The target was an NAD-dependent epimerase/dehydratase family protein from Actinocatenispora rupis.

Target sequence: MPGPLWSEDAPLPIASPGWIPAAKKATEAYAAASGVDAVSVRLAAIWGPLGRPDSPFVALPRLVHGAARGTVPDRPAYAEDGIDLCHVEDCARGIALVQTAERLAHRTYNVGGGRVVRDAEVADAIRAARPDAALPLLAGRTPGAPDADAHLDLGRITADTGYRPVHDIRPRIAAYLDWLDGHPR

Starting binder sequence: MSKKDRSMSAVMFGNEGLLRAIVDGELVIYAFEVDDDGKVTMDEPVAKIPKEEVLEALDEAEEAVEEEVEDPDEAMALLLYYKVARYLAKKYLS

Folding the sequences together gives this model.
């Protein structure tokens, strides 16, 4: 069953760094000064090769980097924990589609992965690429965790641009591990 | 076919940043600053860059992010900014 849905009107549940609100302010200010029609995006948790290896909020980088190093991450991951993950290539494509759409009914759009990805799924993807990886997951969910089950509602962006996420976690994790082989971290 | 003026995005480094827009088929980059009250000031465009130069510059920019940007959160923000620009260039060049 999919988790709860976050509309563009909901408070920001963003795992991303705080610079996104500042970039939004700059875009809005430029639009006001220049007369250019501006639009804002809200992003789910972005992931990909240059992401933070030791993220306190997202288990995926810790598990991937640990597998690449042959180590076990210090912070445990819980099999049933999850977050809306949006691969950087999907994020970029979604933003570009919004920027170039012939017609937009709105001026704020969610860009996300379209579902909650569980840490068990991340571990399965890593094992498919690296069968020998030590991937210790605790059963259940992190005790007292915030409502990390929510994912962004993509109804607006799909209706107005045709965006849908296309980068499946299994092939993208395999590519991330391959990239780390050439860029140890 | 002419391009729409609303093709733009921004990235920040502290209180300064770059705003990218596509105007008449060319990438235009503006430097901007944000003061303590949240007011944005912008200068004349830093550059108008032909498409071919954009692709070359983006290759160099992504390499620089990988090599020079120590903060991973800043690195991801810059990478996203450059990948959006690359997506636009590839989509409208091919």
């Amino acid at each position: 069953m999919p988790g709860p849905l976050w509309s563009e009107d909901a408070p920001l549940p963003i795992a991303s760094p705080g610079w996104i609100p500042a970039a939004k302010k700059a875009t809005e200010a430029y639009a006001a000064a220049s007369g250019v029609d501006a639009v804002s995006v809200r992003l789910a948790a972005i992931w990909g090769p240059l992401g933070r290896p030791d993220s306190p909020f997202v288990a995926l980088p810790r598990l991937v980097h640990g597998a690449a190093r042959g180590t076990v991450p210090d912070r445990p991951a819980y099999a049933e924990d999850g977050i809306d993950l949006c691969h950087v290539e999907d994020c970029a494509r979604g933003i570009a589609l919004v920027q170039t759409a012939e017609r937009l009914a709105h001026r704020t759009y969610n860009v996300g992965g379209g579902r909650v990805v569980r840490d068990a799924e991340v571990a399965d993807a890593i094992r498919a690429a690296r069968p020998d990886a030590a991937l210790p997951l605790l059963a259940g969910r992190t005790p007292g965790a915030p409502d990390a089950d929510a994912h962004l509602d993509l109804g607006r962006i799909t209706a107005d641009t045709g965006y849908r996420p296309v980068h499946d976690i299994r092939p993208r994790i395999a590519a991330y591990l391959d990239w780390l082989d050439g860029h140890p971290r | 076919m002419s391009k729409k003026d609303r093709s733009m995005s921004a990235v920040m480094f502290g209180n300064e940043g770059l705003l990218r827009a596509i105007v008449d088929g060319e990438l235009v980059i503006y430097a901007f600053e944000v003061d303590d009250d949240g007011k944005v000031t912008m200068d004349e465009p830093v550059a108008k860059i032909p498409k071919e130069e954009v692709l070359e510059a983006l290759d160099e920019a992504e390499e620089a992010v990988e090599e020079e940007v120590e903060d991973p959160d800043e690195a991801m923000a810059l990478l996203l900014y450059y990948k959006v620009a690359r997506y636009l260039a590839k989509k409208y060049l091919s």

All structures and effects on binding here were computed rather than measured, and may be mistaken.

Trial 1 introduced K4N+M8V+P72E into the binder and gave a poorer predicted binder. M8 had rested on target Y30, A31 and V36, and P72 on target R52, while K4 had no steady partner. The variant could not be placed reliably, so the loss could not be traced to one mutation.

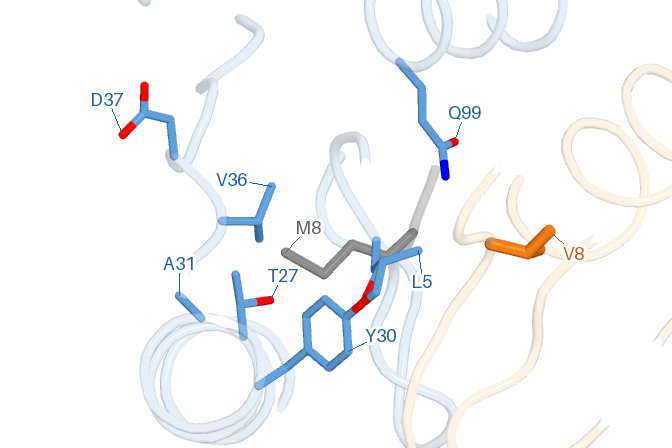
M8V near target Y30, A31 and V36, with the old side chain gray, the new one orange and target residues blue. The close-ups each come from a single predicted structure, whose polar contacts are dashed; the description keeps to bonds found in a majority of the models.

Trial 2, V40D+P72D, was also expected to be a weaker binder. V40 had only grazed target A26, and P72 in helix 2 had leaned on target R52. No dependable pose emerged. Both trials had removed P72, hinting that an acid was no substitute there despite the nearby arginine, though neither isolated it.

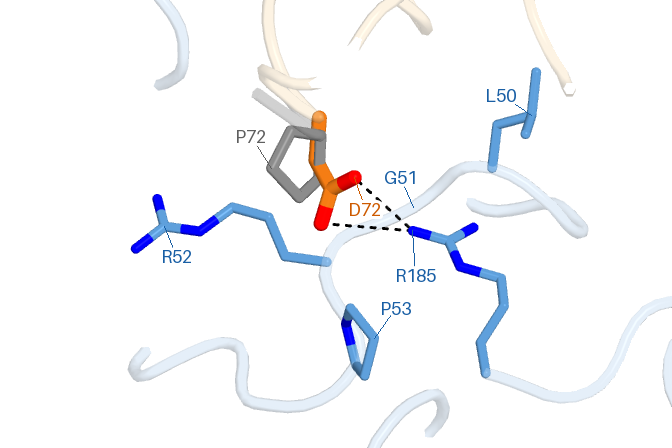
P72D beside target L50, R52 and P53.

In trial 3, S9F+G38N made a better predicted binder and became the parent sequence. S9 in strand 1 had lacked a steady contact, whereas F9 lay against target I95. Position 38 had no partner either way, and the shifted pose brought binder K91 onto target T100. The added hydrophobic contact was a plausible cause, although S9F was not tested alone.

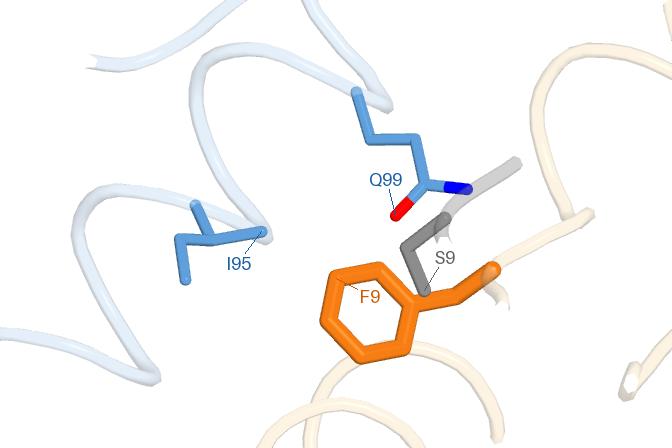
S9F with target I95 and Q99.

Trial 4, V65Y+Y92L, was a poorer predicted binder than this new parent. V65 had made a backbone hydrogen bond to target R185, but Y65 merely brushed target L50. L92 still met target T100. Binder E66 also lost its bond to target R185, and binder D71 its salt bridge to target R52, which may have outweighed gains elsewhere.

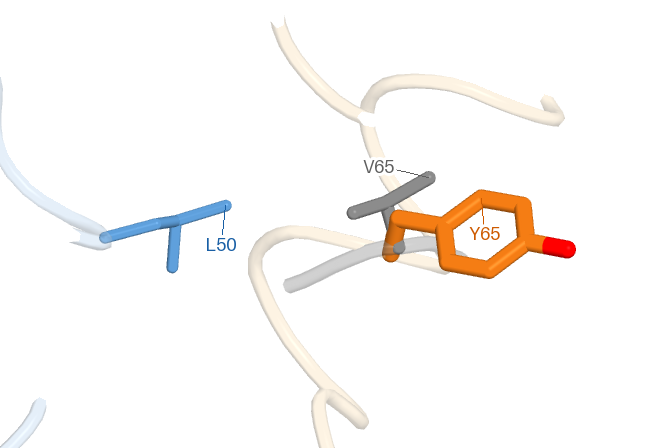
V65Y next to target L50.

Trial 5, R6L+M12I+L80D, was expected to be a far weaker binder. L80 in helix 2 had nestled among target V88, C91, A92 and I95, R6 had bonded to the backbone of target T100, and M12 had skimmed target K25. The variant had no reliable pose. Burying a charge in that nonpolar patch was the likeliest problem.

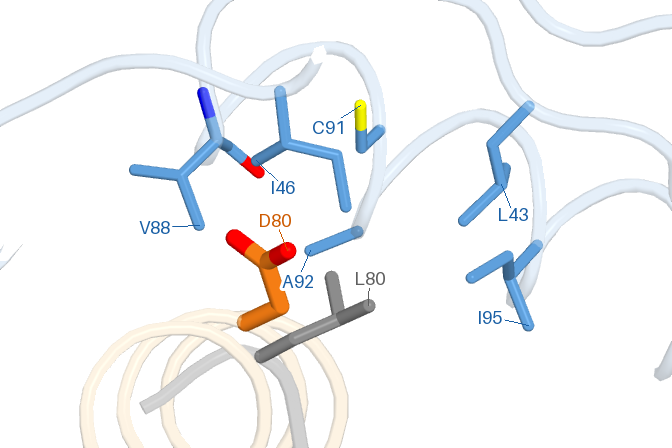
L80D, overlaid on the earlier pose, among target V88, C91, A92 and I95.

M8P+P72E, in trial 6, gave a poorer predicted binder. P8 touched target Y30 and V36 but lost the backbone hydrogen bond to target Q99, possibly because proline lacks an amide hydrogen. E72 lay along target G51, R52 and P53 without forming a salt bridge, and binder D71 lost its bridge to that arginine.

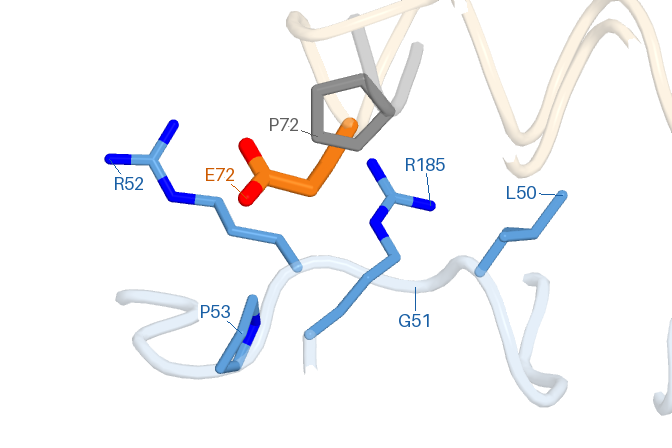
P72E alongside target G51, R52 and P53.

Trial 7, D5A+L80I, left predicted binding about the same, and the parent sequence was kept. I80 retained target V88 and C91 and exchanged target A92 and I95 for I46, while A5 drew back from target V36. The patch around position 80 apparently tolerated another aliphatic side chain of the same size.

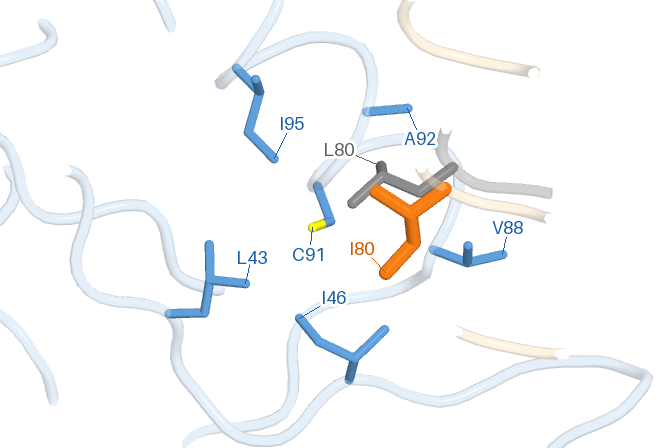
L80I among target I46, V88, C91 and I95.

With A75E+L88K, trial 8 was expected to be a weaker binder. Position 75 traded contact with target L50 for a salt bridge to target R185. K88 kept target A96 and added target T100 and a hydrogen bond to target Q99. These gains may have been offset as binder V69 and D71 lost polar contacts and binder R6 approached the like-charged target R107.

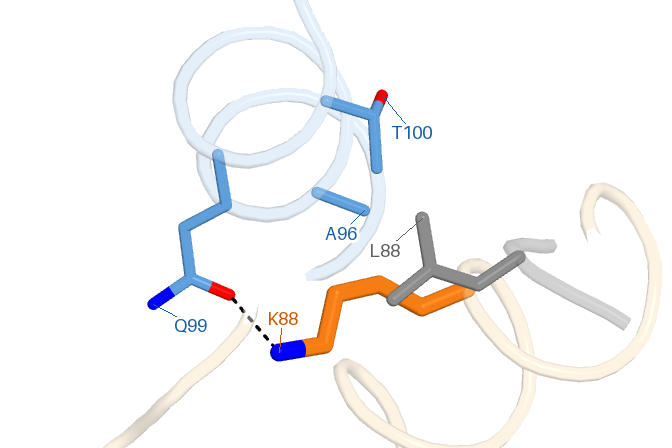
L88K facing target A96, Q99 and T100.

Trial 9, N15D+V84I, produced a poorer predicted binder. V84 had touched target A92, I95 and A96, and the larger I84 kept only the first two. Position 15 had no steady contact. Space against the target helix may have been tight, though an effect of N15D could not be excluded.

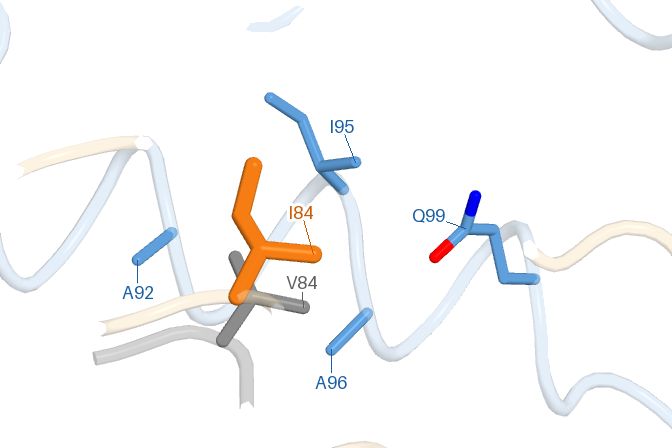
V84I opposite target A92, I95 and A96.

In trial 10, M76K+L80A made a much poorer predicted binder. M76 had covered target I46, W47, G48 and V88, adjoining the patch under binder L80. No trustworthy pose remained. Charging one side chain and truncating the other probably dismantled the hydrophobic center of the interface.

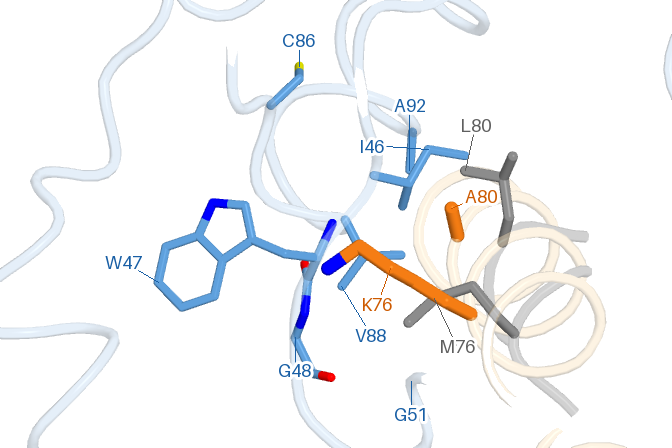
M76K+L80A, overlaid on the earlier pose, with target I46, W47, V88 and A92.

Trial 11, E67N+K83E, was expected to be a far weaker binder. K83 had lain across target V88 and formed a salt bridge with target E89, whereas E83 put a negative charge beside that glutamate. Position 67 had no steady partner before or after, so repulsion in place of attraction was the likely explanation.

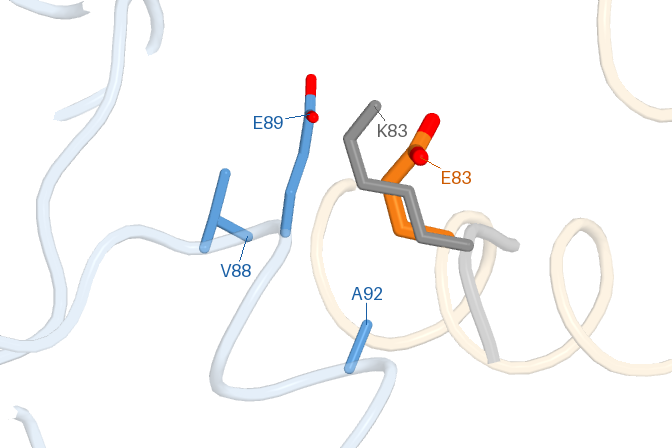
K83E near target V88, E89 and A92.

R20Y+M42I+L88H, in trial 12, gave a better predicted binder and was carried forward. Position 88 moved from target A96 to T100, while Y20 only grazed target Q99 and I42 target A33. In the adjusted pose, binder L80 reached target I46 and binder Y87 hydrogen-bonded to target E89. Helix 2 may have seated better, but no single mutation could be credited.

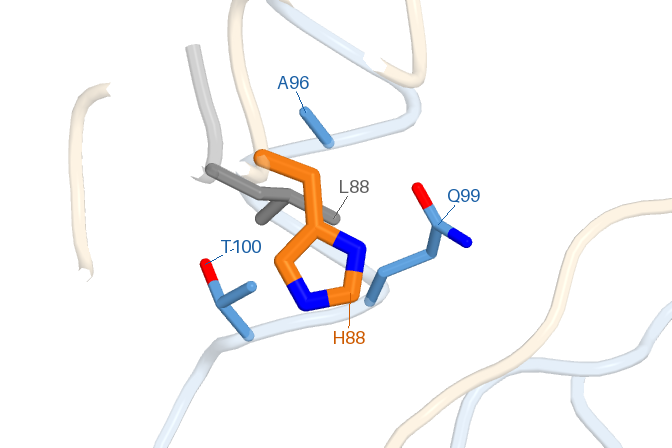
L88H beside target A96, Q99 and T100.

Trial 13, F9E+F32Y+E70D, was a poorer predicted binder. E9 gave up the contact with target I95, and neighboring binder M8 lost its backbone bond to target Q99. Position 32 moved from target A29 to A26, and D70 scarcely reached target R185. The result fitted a preference for a hydrophobic residue at position 9, without proving it.

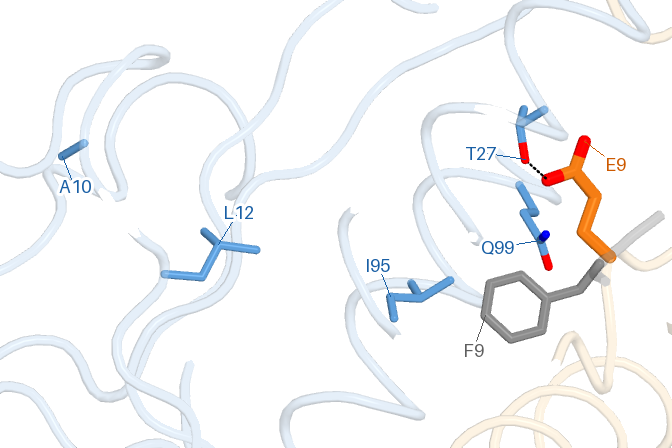
F9E with target I95 and Q99.

In trial 14, S2G+V40G was neither a better nor a poorer predicted binder and was not kept. V40 had rested on target A29 and A32, whereas G40 only skimmed target A22. Position 2 had no steady contact. The valine's contacts therefore seemed dispensable.

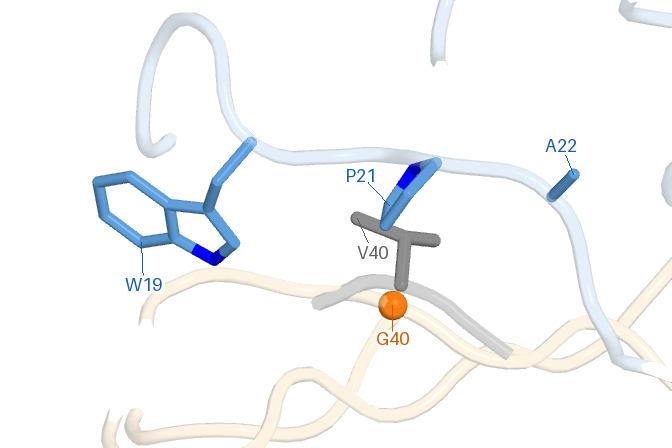
V40G near target W19, P21 and A22, with the old binder overlaid on the new pose.

Trial 15, M8L+D73E+V84A, was expected to be a weaker binder. E73 preserved the salt bridge to target R52, and A84 still met target A92 and I95. Position 8 moved from target A33 to Y30 and V36, losing its backbone bond to target Q99, and binder L80 slipped off target I46. These changes did not single out a cause.

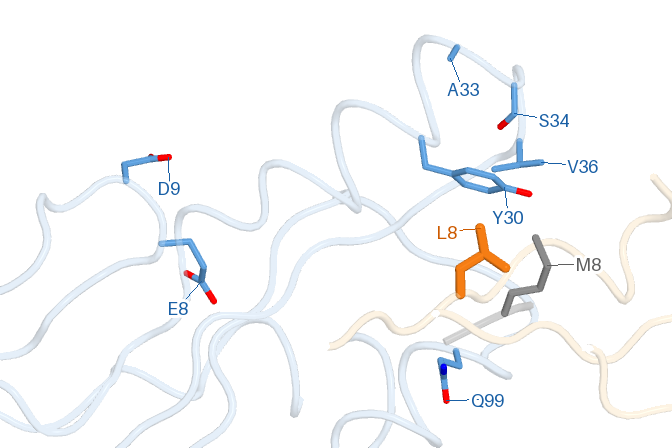
M8L among target Y30, A33, V36 and Q99.

Trial 16, A10G+E53K, was expected to be a stronger binder and became the parent sequence. Neither position held a steady target contact before or after, so any benefit was presumably indirect. As the pose shifted, binder K3 formed a salt bridge with target D37, binder V84 regained target A96, and binder H88 hydrogen-bonded to target Q99, which lost its bond to binder M8.

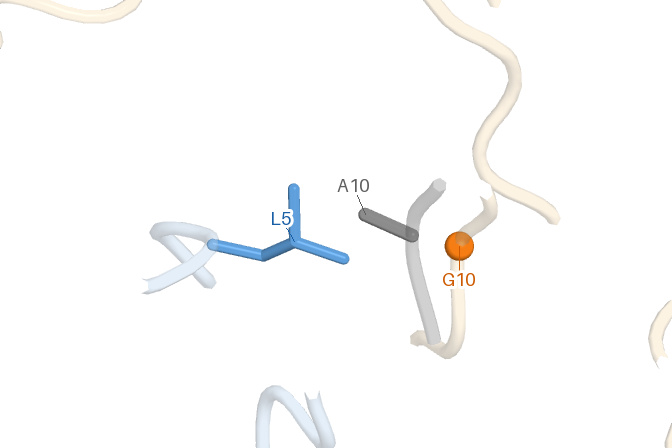
A10G shown with target L5.

L80F+K83M made trial 17 a far poorer predicted binder. F80 added target L43 and V88 to the leucine's contacts, and M83 stayed against target V88 and E89 without the salt bridge. Binder S7, V65 and E66 lost contacts elsewhere. The missing charge, a ring bulky enough to displace the binder, or both could have been responsible.

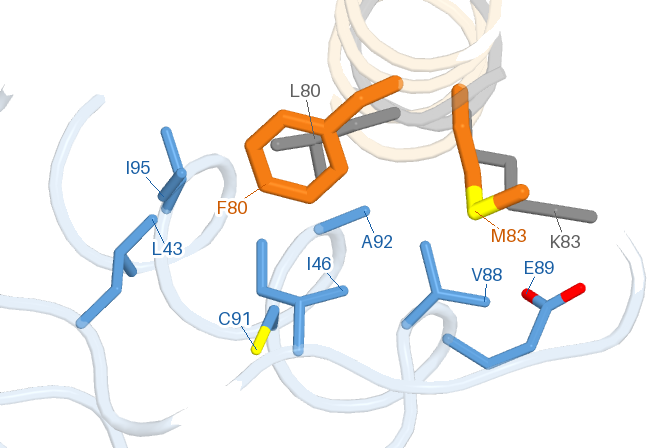
L80F+K83M against target L43, V88, E89 and I95.

Trial 18, K51R+V84A+K91L, was an equivalent predicted binder, roughly, and was not adopted. A84 lost target A96, L91 touched target T100 without the lysine's hydrogen bonds, and position 51 had no steady partner. The lost contacts seemed to matter little, which also made V84A a less likely cause of the decline in trial 15.

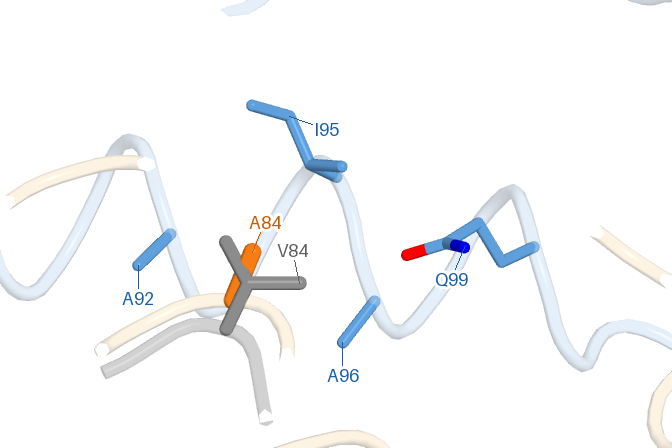
V84A facing target A92, I95 and A96.

The best design came from trial 16. It carried S9F+A10G+R20Y+G38N+M42I+E53K+L88H and was a far better predicted binder than the start.

Final binder sequence: MSKKDRSMFGVMFGNEGLLYAIVDGELVIYAFEVDDDNKVTIDEPVAKIPKEKVLEALDEAEEAVEEEVEDPDEAMALLLYYKVARYHAKKYLS

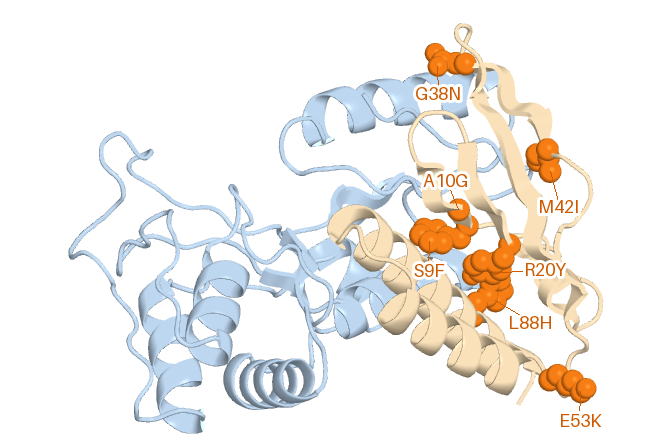
The final complex, with the target pale blue, the binder pale orange and side chains that differ from the start as orange spheres.

Overall, the predictions favored a binder anchored by helix 2. Its center was nonpolar, with M76 on target I46, W47, G48 and V88, and leucine or isoleucine at position 80 near target C91. A positive K83 paired with target E89, and a small valine or alanine at position 84 suited target A92 and I95. At one end, P72 and the acidic D71 and D73 engaged target R52, while the nearby binder backbone bonded to target R185. At the other, Y87 hydrogen-bonded to target E89, H88 to target Q99, and the hydrophobic F9 covered target I95.

Because mutations always came in groups, these preferences remained inferences. The predictions most disfavored variants that put a charge at position 76 or 80 or removed the positive charge at 83. Variants with an acid at 9 or 72, or more bulk at 65 or 84, also fared worse, and extra contacts often failed to help when existing ones were lost.